Engineer: The target is a LuxR family transcriptional regulator from Pandoraea.

Target sequence: MTIKVIIADDHPIVRLGIRLMLKDRLNVEIVGEASDSSELIAQLGKMPCDVIITDYSMPGGSYKDGLYLISYIRRYYPDVKVVVLTMLENLAILRSMLKLGVHSILSKSDDQERIAEAVTVVADGSHYVPATLAARLNQASSDESWGGEAPLLSAREVEVVRLFVSGMTITEIAARLNRSIKTVSSQKNNAMRKLGIGRDVDLYKYATRSGIG

Starting minibinder: MRVFIVEVRVEDARGRTRRETVRFYADDDEPVNLADAVNLAIATFRIFGLDVIHVYRVRERRV

Modelled complex:
Amino acid sequence: MTIKVIIADDHPIVRLGIRLMLKDRLNVEIVGEASDSSELIAQLGKMPCDVIITDYSMPGGSYKDGLYLISYIRRYYPDVKVVVLTMLENLAILRSMLKLGVHSILSKSDDQERIAEAVTVVADGSHYVPATLAARLNQASSDESWGGEAPLLSAREVEVVRLFVSGMTITEIAARLNRSIKTVSSQKNNAMRKLGIGRDVDLYKYATRSGIG
Amino acid sequence: MRVFIVEVRVEDARGRTRRETVRFYADDDEPVNLADAVNLAIATFRIFGLDVIHVYRVRERRV
Repeated sequence: MTIKVIIADDHPIVRLGIRLMLKDRLNVEIVGEASDSSELIAQLGKMPCDVIITDYSMPGGSYKDGLYLISYIRRYYPDVKVVVLTMLENLAILRSMLKLGVHSILSKSDDQERIAEAVTVVADGSHYVPATLAARLNQASSDESWGGEAPLLSAREVEVVRLFVSGMTITEIAARLNRSIKTVSSQKNNAMRKLGIGRDVDLYKYATRSGIG
Repeated sequence: MRVFIVEVRVEDARGRTRRETVRFYADDDEPVNLADAVNLAIATFRIFGLDVIHVYRVRERRV
């Protein structure tokens, strides 16, 4: 049985890379490619497809991108299995993808073996998830109530994160905000916990990708 | 690469049950064992809104 795949990414070189990673898989047929959500949805309406491999961010399409596009596909094409290939590190967004029923989340830097395995596994109806992602989501949930939407940082936590990623030290932030060093450190740590981030360098990456900083 | 395969029975909010499988992949040096994989599956299905009510099998495969 041949798994029919559509690849969606707004960068042709990424689509070529995925095509080359899958080219030697006898059980996989790439039946289409899309550069935005309009092209992706048009192809889903016209041809049989078992699995899509899609980027999270594909600007310019009528069905937008991100969680909106994923929600749309899950609602109107529920038999299509969704693999998201992304550099995204925001745990709240990644949790929301899983909640919407995304079957696999992979990094664009993942090797050929992982991507090919993911396609085969999700086509069979299984989920294929990085253990580190699952562990980080589980750890973040043990510190917070279940059932909420994407976690929201408090106004004070956002304030601290913005100043930290602008290059200020905890001591400087404390002086700026008239708070104790302990309070500012706790607010940064709470923000990191809510975001599922364990290292300061990852907080910089989050702020850049989310537009906070 | 290590792949953990966890086969479970899950229950939705309406009490309907079904068989589900989740796979977790990890690098060779990550400290993940079979018990960890079961706990990860339970947590992951909770995100899907599903309660794990039975574990049929958990195994590890190297790739």

Analyst: Every structure and every effect on binding here is a computed prediction, not a measurement.

Engineer: What does Phe24Leu do, in the binder's second strand?

Analyst: The starting design has no reliable placement on the target, so Phe24 has no assignable contacts. The mutant ranks lower. It is also unplaced, leaving the loss unexplained.

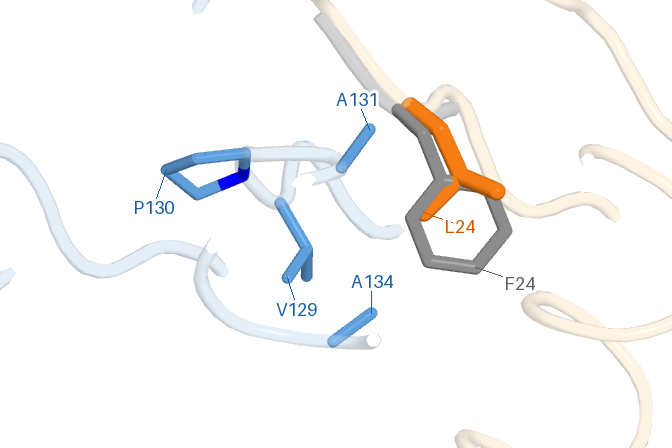
Phe24Leu, with the old side chain gray, the new one orange, and target Val129, Pro130, Ala131 and Ala134 blue. Dashes in these pictures mark polar contacts in a single prediction; the text goes by what most predictions agree on, which may be fewer bonds.

Engineer: And Leu40Ile, in the binder's helix?

Analyst: Leu40's partners are equally uncertain. This swap is predicted to weaken binding, and placement stays unresolved. Isoleucine branches close to the backbone, which may suit the helix less well.

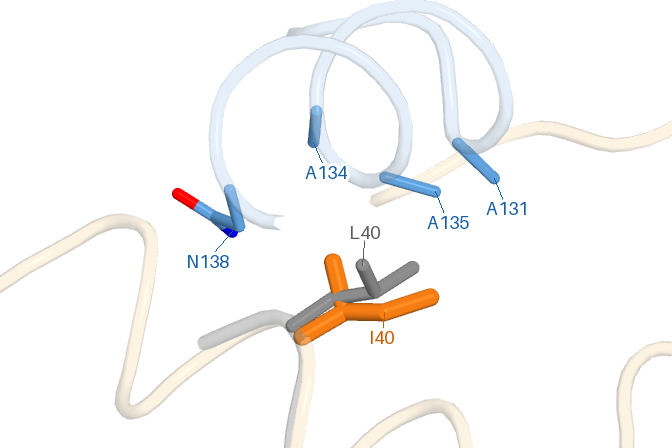
Leu40Ile beside target Ala131, Ala134, Ala135 and Asn138.

Engineer: What about Ala43Gly, further along that helix?

Analyst: Ala43 has no dependable contacts either. The mutant ranks higher and becomes the parent sequence. The binder now adopts a defined position, with Gly43 grazing target Asn138. Removing the methyl group may let the helix approach more closely.

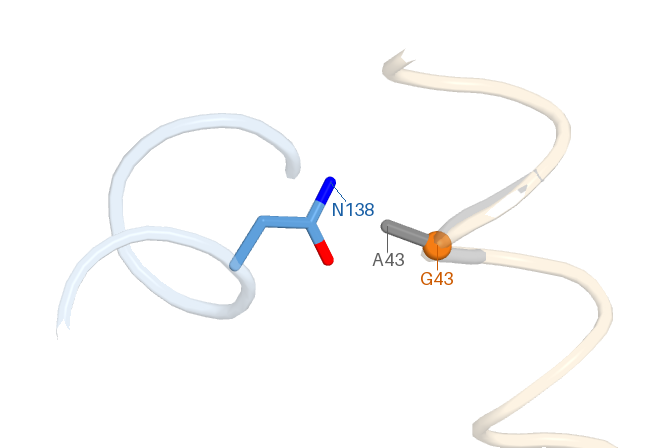
Ala43Gly near target Asn138, with the old binder superimposed on the new pose.

Engineer: How does Ile42Gln fare, next door?

Analyst: Ile42 rests against target Val201. Predicted binding is essentially unchanged, and isoleucine stays. Glutamine finds no lasting partner, suggesting that this hydrophobic contact contributes little.

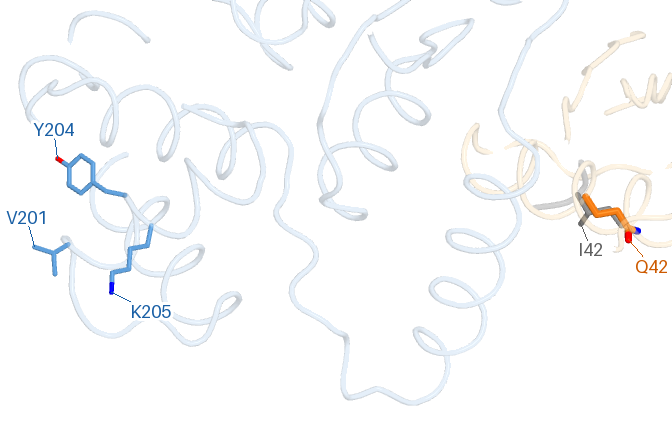
Ile42Gln with target Val201, Tyr204 and Lys205.

Engineer: Back in the second strand, what happens with Ala26Trp?

Analyst: Ala26 lightly brushes target Arg114 and Ala131. The swap is predicted to destabilize the complex. The binder loses its defined placement, perhaps because the large indole ring has no room.

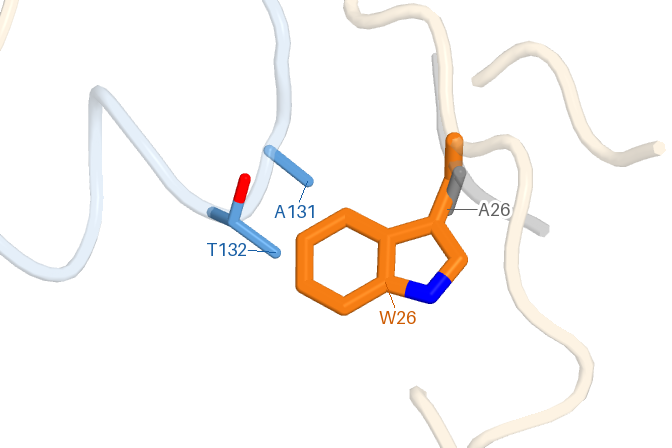
Ala26Trp superimposed on the earlier pose, near target Ala131 and Thr132.

Engineer: And Ile47Trp, on the helix?

Analyst: Ile47 nestles against target Leu98, Lys99 and Leu137. This mutant ranks below the parent sequence. It cannot be placed reliably either, so that patch may need a more compact hydrophobic side chain.

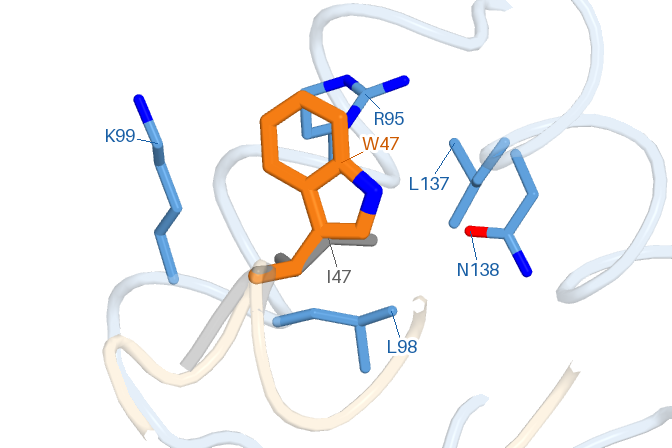
Ile47Trp superimposed on the earlier pose, among target Arg95, Leu98, Lys99, Leu137 and Asn138.

Engineer: What does Arg23His do in the second strand?

Analyst: Arg23 lies against target Val121 and hydrogen-bonds to Ser126, while its backbone pairs with target His127 and Val129. The swap is predicted to strengthen binding and is carried forward. His23 gives up the Ser126 bond, retains the other contacts and adds packing with target Tyr128. A compact ring probably fits beside that tyrosine better than a long, flexible chain.

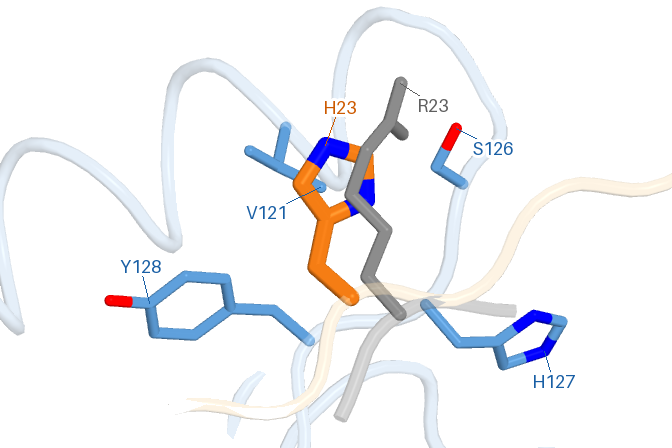
Arg23His with target Val121, Ser126, His127 and Tyr128.

Engineer: How about Val32Asn, in a binder loop?

Analyst: Val32 only skims target Ala131. The ranking is about level, so valine remains. Asparagine skims the same residue, and such a marginal contact seems indifferent to polarity.

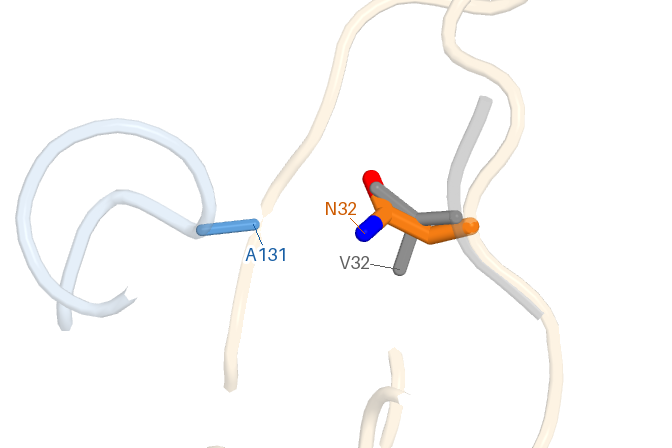
Val32Asn near target Ala131.

Engineer: What happens with Tyr25Pro, in the second strand?

Analyst: Tyr25 contacts target Leu106, Arg114, Tyr128, Val129 and Pro130. It also hydrogen-bonds to target Asp110 and makes backbone bonds with Val129 and Ala131. The mutant ranks far higher and becomes the parent sequence.

Pro25 loses Leu106 and Asp110 and, lacking an amide hydrogen, the backbone bond to Val129. The remaining packing and the Ala131 bond survive. Lost contacts don't explain such a gain, but proline's ring may hold the backbone in a shape that suits the end of the target's strand.

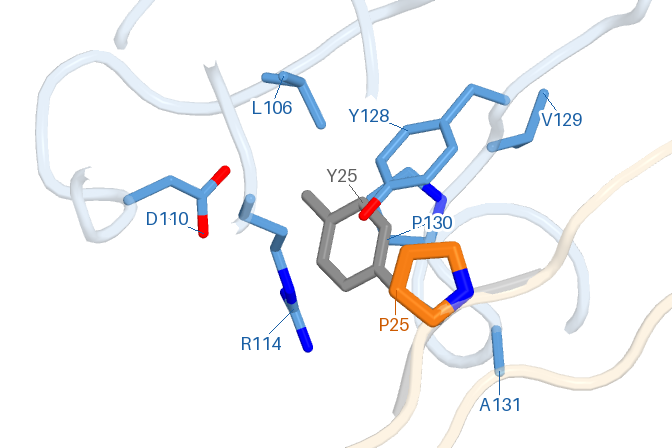
Tyr25Pro with target Leu106, Asp110, Arg114 and Tyr128 through Ala131.

Engineer: And Ala26Asn, right beside it?

Analyst: Ala26 still just reaches target Arg114 and Ala131. Binding is predicted to weaken, so alanine stays. Asparagine presses more closely on Ala131, possibly crowding it. Together with tryptophan, this suggests a preference for a small residue.

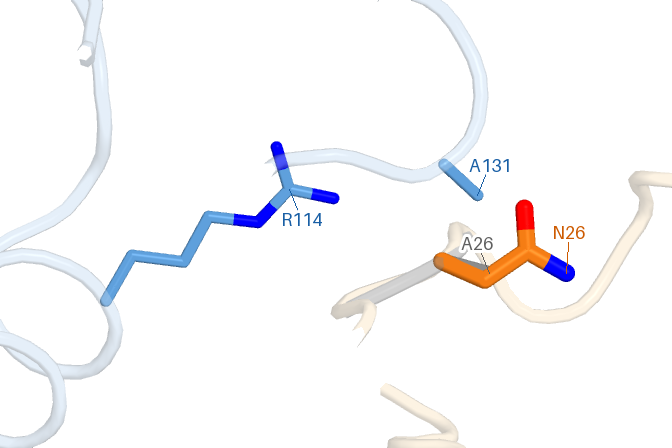
Ala26Asn near target Arg114 and Ala131.

Engineer: What does Val38Arg do in the helix?

Analyst: Val38 has no consistent contact with the target. The swap is predicted to stabilize the complex and is kept. Arginine has no such contact either, so the interface offers no explanation. Its greater tendency to form helices might help the binder's own fold.

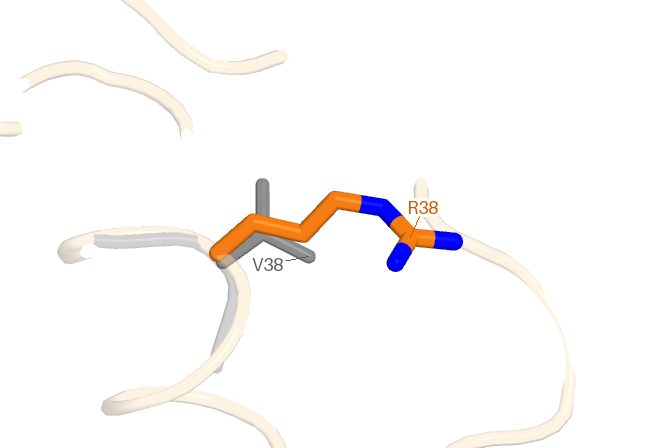
Val38Arg, with no target residue close enough to show.

Engineer: How does Thr44Trp fare, in the same helix?

Analyst: Thr44 makes glancing contact with target Ala134 and Asn138. The mutant ranks far lower. Tryptophan reaches across to target Leu98, His127 and Val129, where its bulk may disturb the packing of neighbouring binder residues.

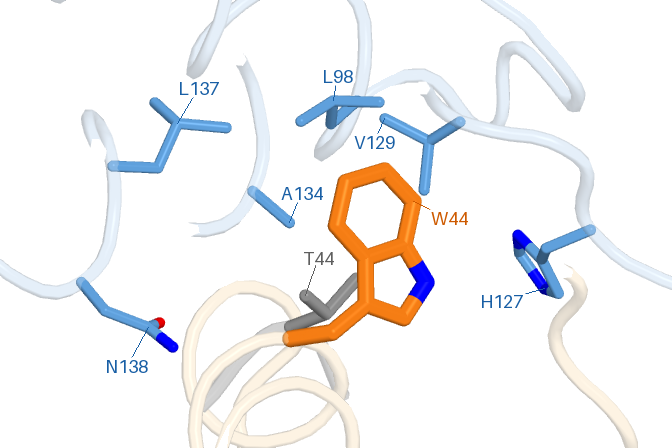
Thr44Trp among target Leu98, His127, Val129, Ala134, Leu137 and Asn138.

Engineer: And Leu40Tyr, one helical turn back?

Analyst: Leu40 now covers target Ala131, Ala134 and Ala135, and its backbone hydrogen-bonds to target Asn138. Predicted stability is much the same, and leucine is retained. Tyrosine covers the same alanines without that bond, while binder Ile47 gains contact with target Lys99. The alanine patch apparently accommodates either side chain.

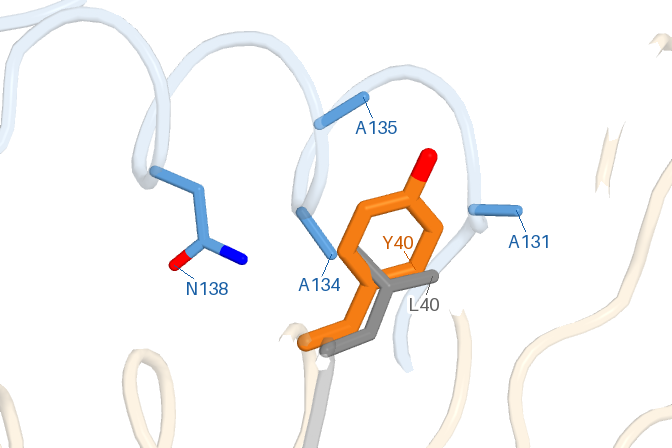
Leu40Tyr with target Ala131, Ala134, Ala135 and Asn138.

Engineer: What about Phe48Met, also in the helix?

Analyst: Phe48 sits against target Leu98 and His127. Methionine is predicted to strengthen binding and joins the parent sequence. It keeps both partners, while binder Thr44 gains a backbone hydrogen bond to target Asn138 and binder Ile47 meets target Arg95. A flexible side chain may let the helix settle better than a rigid ring does.

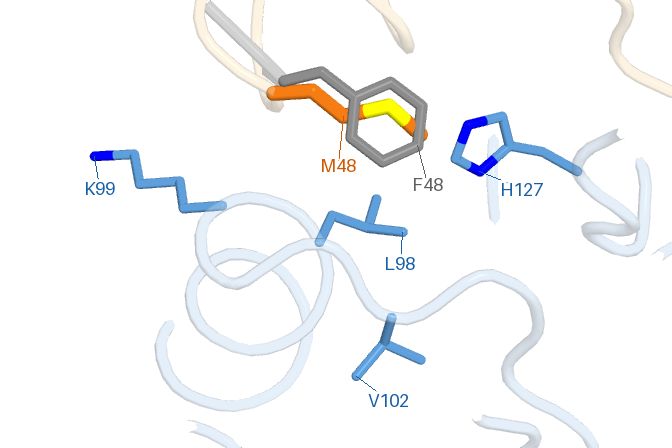
Phe48Met with target Leu98, Lys99, Val102 and His127.

Engineer: And Met1Ser, in the binder's first strand?

Analyst: Met1 leans on target Arg114. The ranking hardly moves, so methionine stays. Serine makes no persistent contact, which suggests this packing is dispensable.

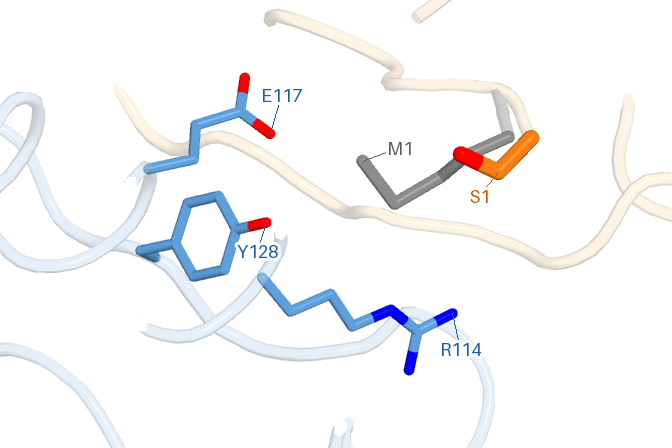
Met1Ser near target Arg114, Glu117 and Tyr128.

Engineer: Which design is best overall?

Analyst: The one combining Ala43Gly, Arg23His, Tyr25Pro, Val38Arg and Phe48Met. It ranks far higher than the start, and its interface is confidently predicted.

Final sequence: MRVFIVEVRVEDARGRTRRETVHFPADDDEPVNLADARNLAIGTFRIMGLDVIHVYRVRERRV

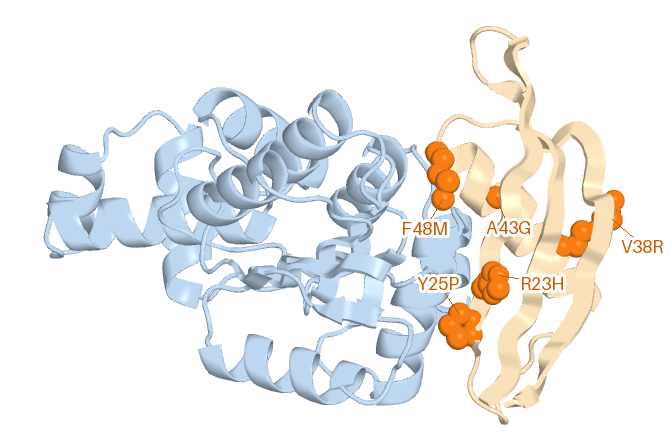
The whole final complex, with the target pale blue, the binder pale orange and side chains that differ from the start as orange spheres.

Engineer: So what does this target want from a binder?

Analyst: The predictions favor a strand that pairs with the target's backbone, with binder Thr21, His23 and Pro25 bonding along target His127, Val129 and Ala131. Histidine suits position 23 and proline suits 25, both against target Tyr128, while binder Phe24 covers target Val129, Ala131 and Ala134.

They also favor a helix bearing hydrophobic side chains: leucine or tyrosine at 40 over the target's alanines, and isoleucine at 47 and methionine at 48 around target Leu98. Glycine is preferred at 43, and binder Thr44 hydrogen-bonds to target Asn138. Arginine is favored at 38 without a direct contact.

Around this core, binder Asp27 and Arg61 form modelled salt bridges with target Arg114 and Glu117, and binder Glu30 hydrogen-bonds to target Thr132, though no swap tests these. The predictions argue against tryptophan at binder positions 26, 47 and especially 44, and against asparagine at 26. Leucine at 24 and isoleucine at 40 are also disfavored, although those comparisons lack a reliable structure.